# Design review: a minibinder for an Actinomycetes peroxiredoxin

The starting design is a 64-residue minibinder with three helices, set against a thioredoxin-dependent peroxiredoxin from Actinomycetes.

Target sequence: MNQEVVRVATGDAAPDFSLANQNGEIRSLSSFSGQGLVAFFYPAAGSPGCSKEAVDFQDSLGKFEALGFTIVGISPDSVAKLKSFEESHDLAFDLLSDPDMVVHHLYGAFGEKSIYGRVYRGPLRSTIILDKAGKVLQSLYNVKATGHANMLLKRLGGAQ

Starting design: VAEFNPAEASMDTPEDQERARRRLREHLRALRRRGEEPSEAVLDFMIKHAPYFEDEDFLGEVYQ

This is the structural model for those sequences.
Amino acid sequence: MNQEVVRVATGDAAPDFSLANQNGEIRSLSSFSGQGLVAFFYPAAGSPGCSKEAVDFQDSLGKFEALGFTIVGISPDSVAKLKSFEESHDLAFDLLSDPDMVVHHLYGAFGEKSIYGRVYRGPLRSTIILDKAGKVLQSLYNVKATGHANMLLKRLGGAQ
Amino acid sequence: VAEFNPAEASMDTPEDQERARRRLREHLRALRRRGEEPSEAVLDFMIKHAPYFEDEDFLGEVYQ
Repeated sequence: MNQEVVRVATGDAAPDFSLANQNGEIRSLSSFSGQGLVAFFYPAAGSPGCSKEAVDFQDSLGKFEALGFTIVGISPDSVAKLKSFEESHDLAFDLLSDPDMVVHHLYGAFGEKSIYGRVYRGPLRSTIILDKAGKVLQSLYNVKATGHANMLLKRLGGAQ
Repeated sequence: VAEFNPAEASMDTPEDQERARRRLREHLRALRRRGEEPSEAVLDFMIKHAPYFEDEDFLGEVYQ
């Protein structure tokens, strides 16, 4: 599917969603109302980069929470695969299943990638930060997994 | 040159995935040293399993 997507920007109202987490529980944007949200989009649960990113977010979870933010991961993986991913890394935040990538497209976390000059389309490693009212504070696309959670933590803590 | 056969590579288990990453990394390094391009079959395999072959650690090690 060659479909243009629109990225979200600071000040936008975040798109709504309704996705099952790793336990089959439905989460929507309102599930997180009243607190800030760090939503990270990652290509595949269990791949090396995604595992590193998720573990780094978990290691800093208490610090994000002290700043008023909770964390949610979003990927195209099935609920069952997300449960295994949670268990493999002792994760303590919601992992949301977006198998049709509808929410990826709504948030702009989908687009062109290349390997050896060969262009293809797929999920983009992205992070969207929302305030407690669901408004976009920051949007980051095509991020690197290494060091990402710590960089965000510094930005959120230093901005205060 | 270090061999990599996409038709024989499995990605079914974590062990298979790590083996494929190691073997494909060495194959791509060898091709790079010879100034050669990966075959269409190798590129098709990498794109089919893109999350395992697109990360900065894998690509960084190939380009060294």

Much of the binder gathers around the target's strand-loop-strand segment from K113 to Y120. Binder residues L28, P38, L43 and M46 surround target Y116, and M46 also reaches target I115. On the binder's second helix, E40 and D44 form salt bridges with target R118, while I47 lies against target R118 and Y120. In the following loop, binder A50 and E54 both meet target Y120, and E54 pairs with target K113.

The rest of the interface covers neighboring parts of the target. Binder P51 rests on target P43 and A44, binder Y52 on target S47 and P48, and binder R21 on P48 as well. From the third helix, binder E56 reaches target K144 and T146.

All structures and binding changes described here are computational predictions, with no laboratory measurement behind them. Each design mutates the best binder so far, called the reference, and is compared with it.

## D57E

Predicted binding is about the same with D57E. The aspartate, in the binder's third helix, only grazes target T146, and the longer glutamate finds no lasting partner. Extra reach with the same charge appears to add nothing, and the starting design remains the reference.

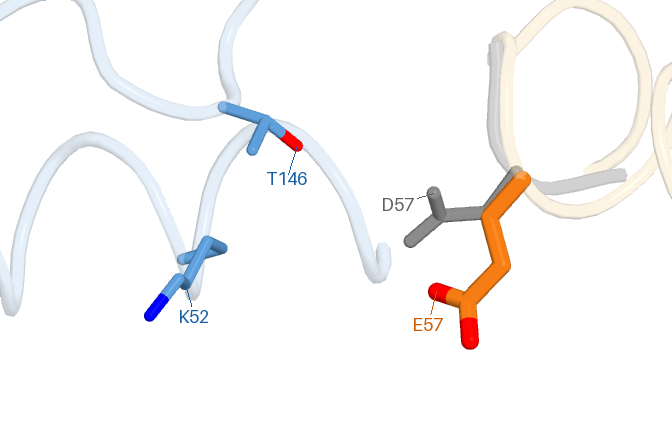
D57E near target K52 and T146, with the old side chain in gray, the new one in orange and target residues in blue. Throughout, dashed lines are the polar contacts of just the one model drawn; the description keeps to bonds found in a majority of the models.

## D44A

D44A leaves predicted affinity essentially unchanged. Alanine removes this second-helix position's salt bridge with target R118 and makes no stable contact in its place. The bridge seems dispensable, perhaps because binder E40 also pairs with that arginine. The mutation is not kept.

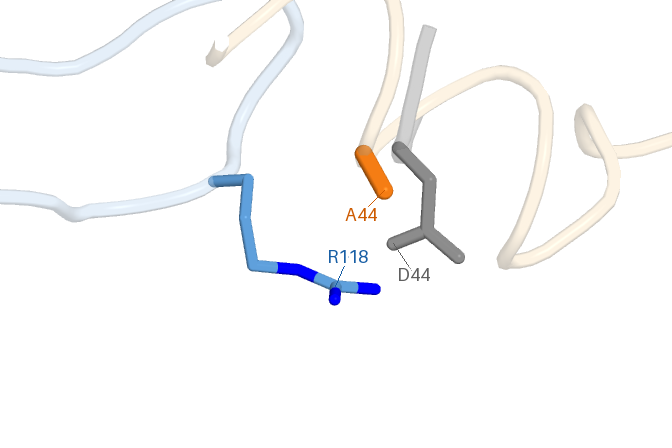
D44A beside target R118.

## E56Y

The calculation neither favors nor disfavors E56Y. Like glutamate, tyrosine lies against target K144, but the hydrogen bond to target T146 disappears, as does the salt bridge between binder E40 and target R118. Contact between the ring and the lysine's long hydrocarbon chain may offset those losses. The reference stays as it is.

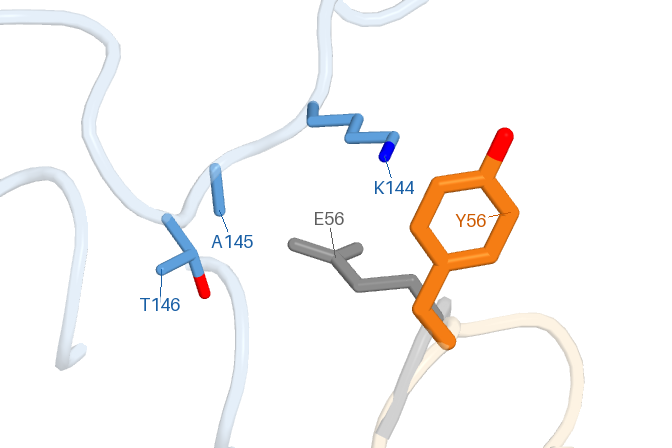
E56Y with target K144, A145 and T146.

## L28V and E54R

With L28V and E54R together, predicted binding is weaker. In the binder's first helix, the smaller valine still touches target Y116. At loop position 54, arginine keeps the hydrogen bond to target Y120, adds one to the backbone of target S114 and leans on target I115. However, it also puts a positive charge beside target K113, where glutamate makes a salt bridge. Repulsion is a plausible cause, though a looser fit at V28 could contribute. Both mutations are dropped.

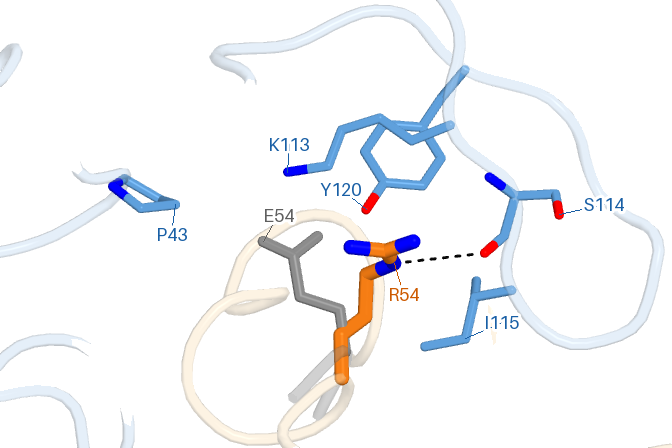
E54R among target P43, K113, S114, I115 and Y120.

## E37M

E37M is predicted to boost binding. Glutamate, in the loop between the binder's first two helices, has no regular contact with the target, whereas methionine settles against target Y116. Its flexible, sulfur-containing side chain suits an aromatic ring and probably extends the nonpolar pocket around that tyrosine. This design becomes the reference.

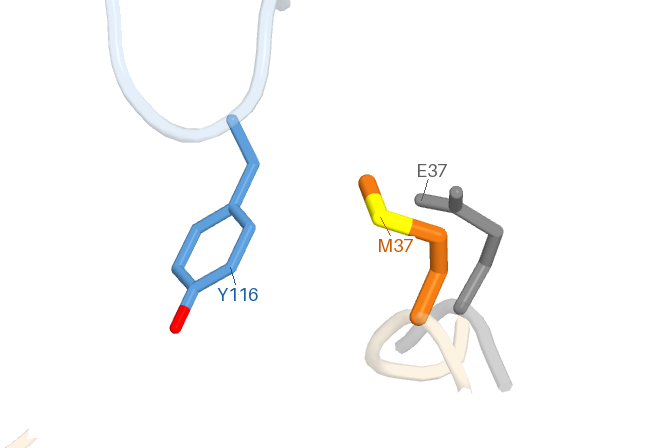
E37M beside target Y116.

## D44N

The modelled interaction holds about level with D44N. Asparagine replaces the salt bridge to target R118 with a hydrogen bond, and elsewhere binder E56 loses its hydrogen bonding to target T146. As with alanine, the result suggests that binder position 44 does not need a negative charge. The reference keeps D44.

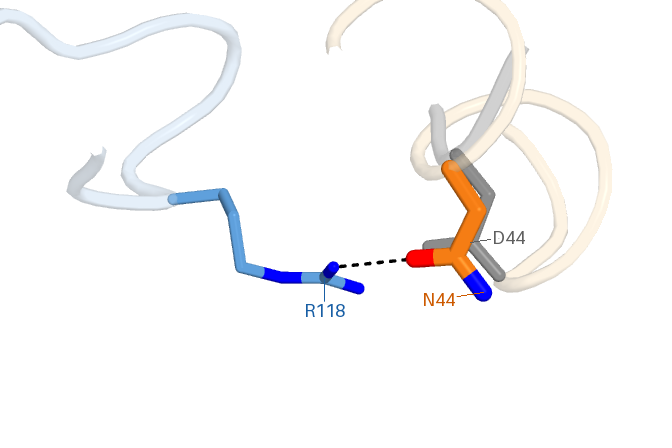
D44N beside target R118.

## E54D

Predicted affinity is higher with E54D. The shorter acid gives up the salt bridge to target K113 but keeps the hydrogen bond to target Y120, and it now nestles against both that tyrosine and target I115. Binder L59 also comes into contact with I115, while binder R21 leaves target P48. A closer fit along the target's strands may be worth more than the lost charge pair. E54D joins E37M in the reference.

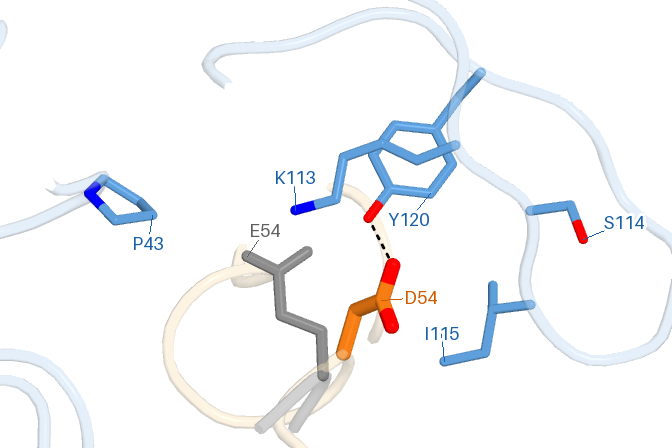
E54D among target P43, K113, S114, I115 and Y120.

## N5D

N5D makes no appreciable difference to predicted binding. The position lies in a loop near the binder's N-terminus, where neither residue engages the target. Binder R21 regains its contact with target P48, with no evident benefit, and the mutation is left out.

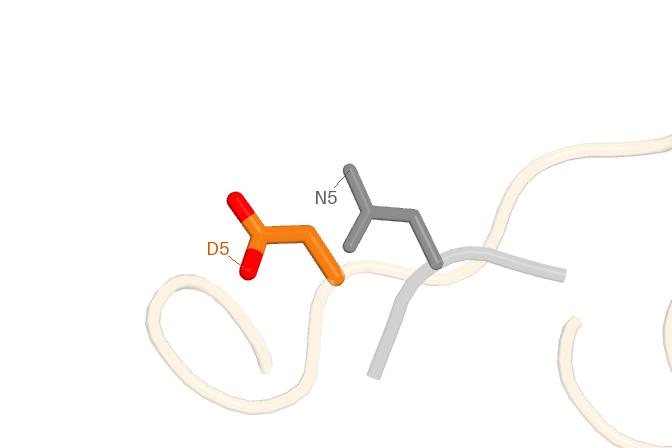
N5D, with no target residue close enough to be drawn.

## L43F and I47V

The pair L43F and I47V is disfavored by the calculation. Both sit in the binder's second helix. Phenylalanine keeps leucine's contact with target Y116 and extends to target R118. Valine touches only target Y120, whereas the reference's isoleucine spans target I115, R118 and Y120.

The surroundings change too: binder V62 and Y63 arrive at target Y116 as binder M37 leaves it, and binder D54 loses its hold on target Y120. Disturbing contacts that accompanied the earlier gains could explain the result, but neither mutation can be singled out. The reference retains L43 and I47.

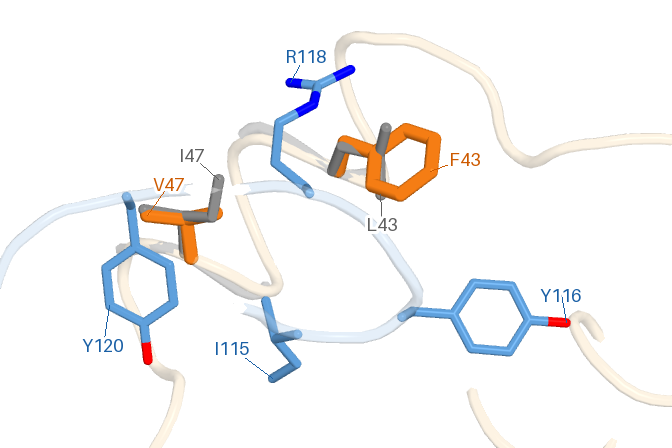
L43F and I47V with target I115, Y116, R118 and Y120.

## P51A and Y63E

The modelled interaction gets stronger with P51A and Y63E. Alanine rests on target P43 and A44, just as proline does. Near the end of the binder's third helix, Y63 only brushes target Y116, and E63 has no persistent target contact.

These contacts do not explain the gain. Removing proline may let the binder's loop relax, or the added negative charge may suit a site rich in lysine and arginine. Both mutations pass into the reference, alongside E37M and E54D.

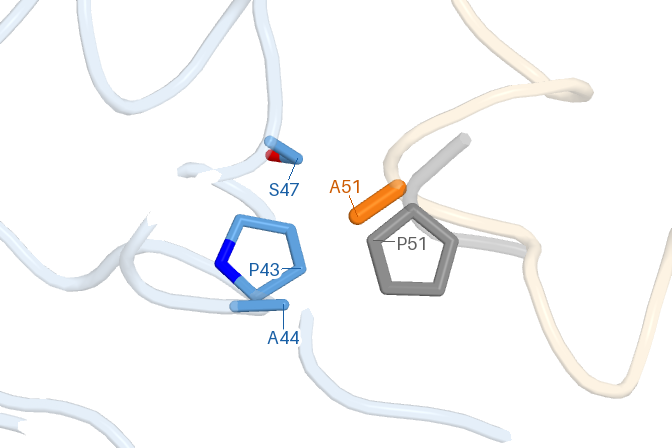
P51A with target P43, A44 and S47.

## L28H and A50T

Predicted binding is much weaker with L28H and A50T. Histidine stays against target Y116 but brings polarity into a largely nonpolar cluster. Threonine keeps alanine's contact with target Y120 and adds hydrogen bonds to it and to target K113, which also gains a salt bridge from binder D54. Meanwhile, binder M46 comes away from target Y116, and binder D54 and L59 from target I115. The new polar links appear to be a poor exchange for that packing, whichever mutation is responsible. Neither is adopted.

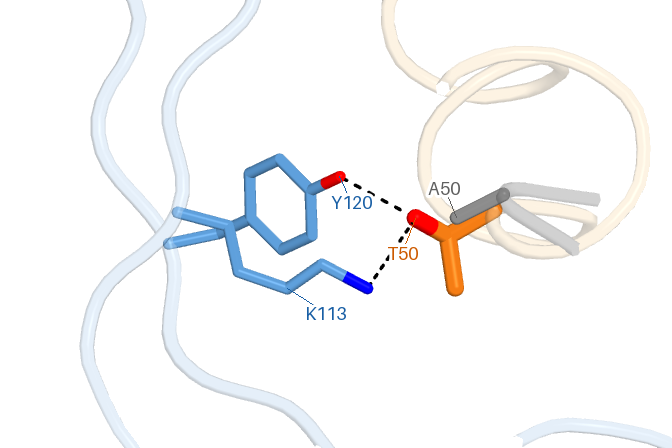
A50T with target K113 and Y120.

## P38W and A51P

Combining P38W with A51P is predicted to diminish binding sharply. Both binder loop positions keep their partners: target Y116 for position 38, and target P43 and A44 for position 51. Elsewhere, binder E56 loses a hydrogen bond to target T146, binder L59 parts from target I115, and binder D54 pairs with target K113.

Bulky tryptophan may distort a loop shaped by proline, and restoring P51 reverses part of a favorable pair of mutations. The two effects cannot be separated here, and the reference is unchanged.

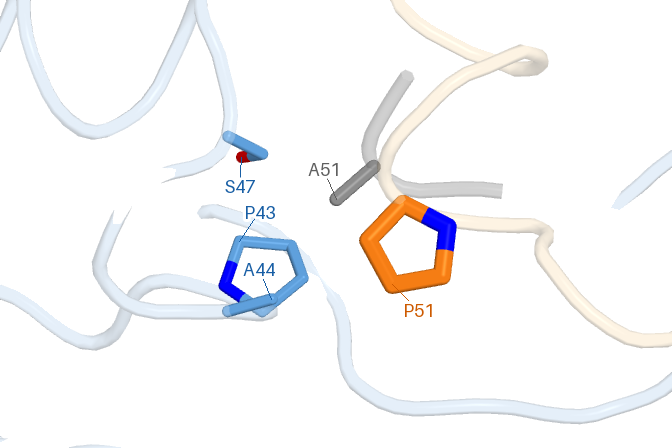
A51P with target P43, A44 and S47.

## E40D and E56K

Predicted affinity stays about where it is with E40D and E56K. Aspartate preserves the salt bridge to target R118. Lysine still lies along target K144, and its hydrogen bonding goes to the backbone of target N142 instead of to target T146. Nearby binder acids rearrange: D54 pairs with target K113, D55 pairs with target R125, and D57 trades a salt bridge with target K52 for contact with K144. Such alternative partners may let this edge of the interface absorb a charge reversal. Neither mutation is carried forward.

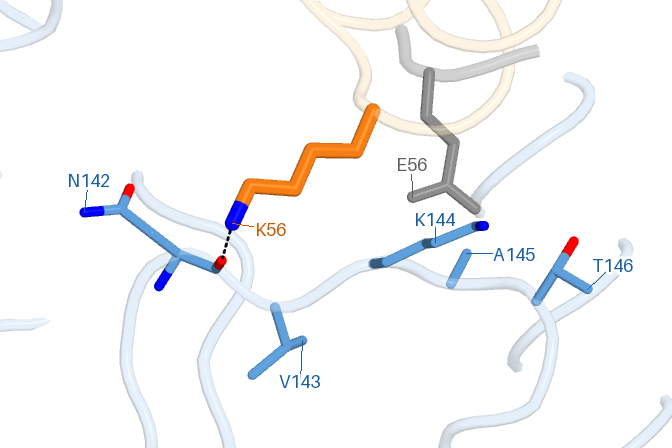
E56K with target N142, V143, K144, A145 and T146.

## D44K and F53I

The calculation strongly disfavors D44K with F53I. Lysine loses the salt bridge to target R118 and finds no replacement, while binder loop position 53 only skims target I115 before and after. Binder Y52 leaves target P48 and hydrogen-bonds to target K81, and binder L59 loses target I115. Binder R21 gains contact with P48, and binder E56 with the backbone of target A145.

Since alanine and asparagine are tolerated at binder position 44, the missing bridge alone is an unlikely cause. A positive charge near R118 may be costly, or F53 may help hold the binder's loop in shape. Both mutations are set aside.

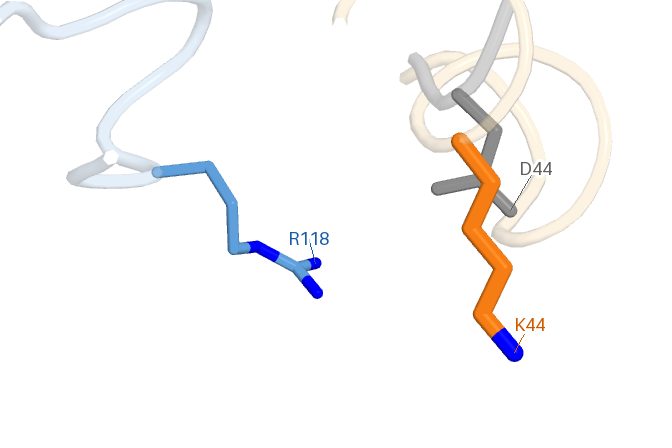
D44K beside target R118.

## D55Y

Predicted affinity is far lower with D55Y. The aspartate, in the loop before the binder's third helix, has only a glancing contact with target G49. Tyrosine instead lies against target I115, and the binder shifts on the target. Binder M46 loses target Y116, binder A51 loses target A44, and binder D54 leaves I115 while pairing with target R125. New contacts from binder R21 to target P48 and binder L59 to target Y116 do not appear to compensate. The ring seems to fit only by displacing its neighbors, and D55 stays.

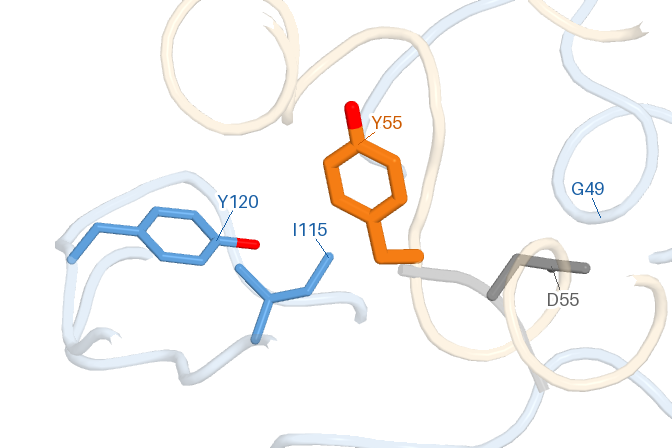
D55Y with target G49, I115 and Y120.

## D55E

With D55E, the modelled interaction gets weaker. Glutamate just reaches target R125, while binder R21 gains contact with target P48 and binder D54 bridges to target K113. The contacts offer no clear reason for the decline. Because both glutamate and tyrosine are disfavored, aspartate's short side chain may matter to the shape of this loop. The reference again keeps D55.

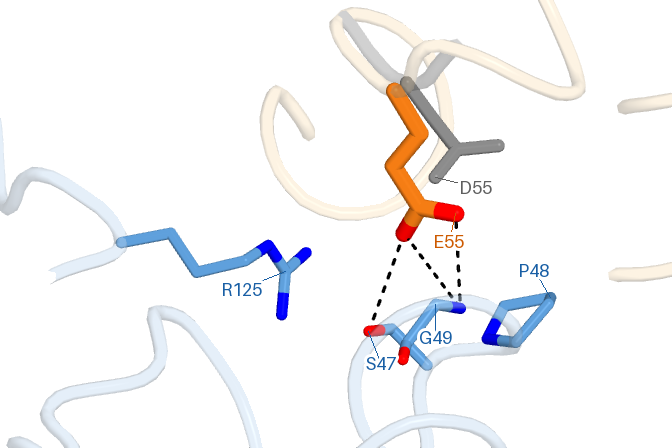
D55E with target S47, P48, G49 and R125.

## E40D

On its own, E40D leaves predicted binding much the same. Either acid forms the salt bridge with target R118, whose flexible side chain can probably accommodate the difference in length. The reference retains E40.

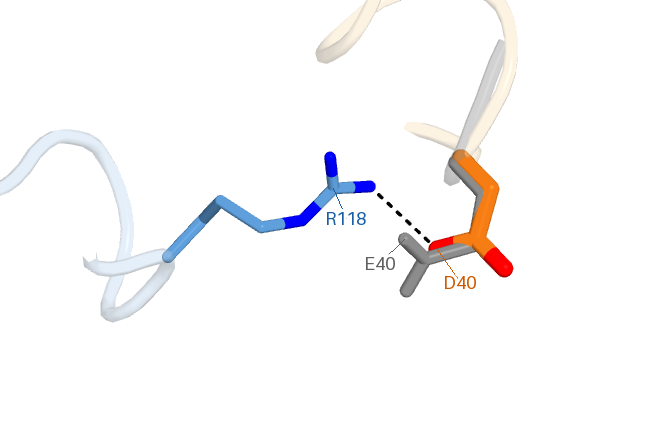
E40D beside target R118.

## The design with E37M, P51A, E54D and Y63E

The best design overall carries E37M, P51A, E54D and Y63E. Its predicted binding is far stronger than that of the starting design, and its interface is modelled with confidence.

Final design: VAEFNPAEASMDTPEDQERARRRLREHLRALRRRGEMPSEAVLDFMIKHAAYFDDEDFLGEVEQ

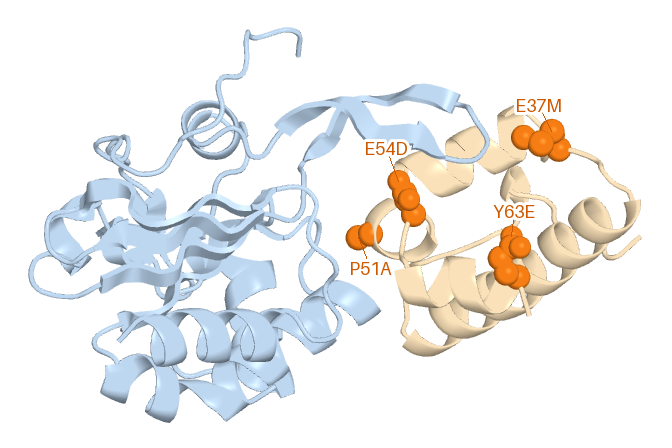
The whole final complex, with the target in pale blue, the binder in pale orange and side chains that differ from the start as orange spheres.

## What this target wants from a binder

The predictions favor close, mostly nonpolar packing around target I115, Y116 and Y120. Binder L28, M37, P38, L43 and M46 enclose Y116, and methionine at 37 is a gain traceable to a single mutation. Binder I47 and L59 cover I115, while I47 and A50 meet Y120. Designs that change the size or polarity of binder positions 28, 38, 43, 47 or 50 are disfavored, although each contains two mutations, so individual blame is uncertain.

In the loop after the binder's second helix, the calculation prefers short acids: aspartate at 54, hydrogen-bonded to target Y120, and aspartate at 55, where both larger replacements lower predicted affinity. Binder A51 and Y52 cover target P43, A44, S47 and P48, with the evidence for alanine coming from its pairing with Y63E.

Charge pairs at the edges are more forgiving. Binder E40 and D44 face target R118, binder E56 faces target K144 and T146, and binder D57 faces target K52, yet each accepts some substitution with little predicted effect. Positive residues at binder positions 44 and 54, opposite target R118 and K113, appear only in disfavored double mutants and are best avoided. Above all, the predictions favor preserving the packing around target I115 and Y116 over adding hydrogen bonds or salt bridges at its expense.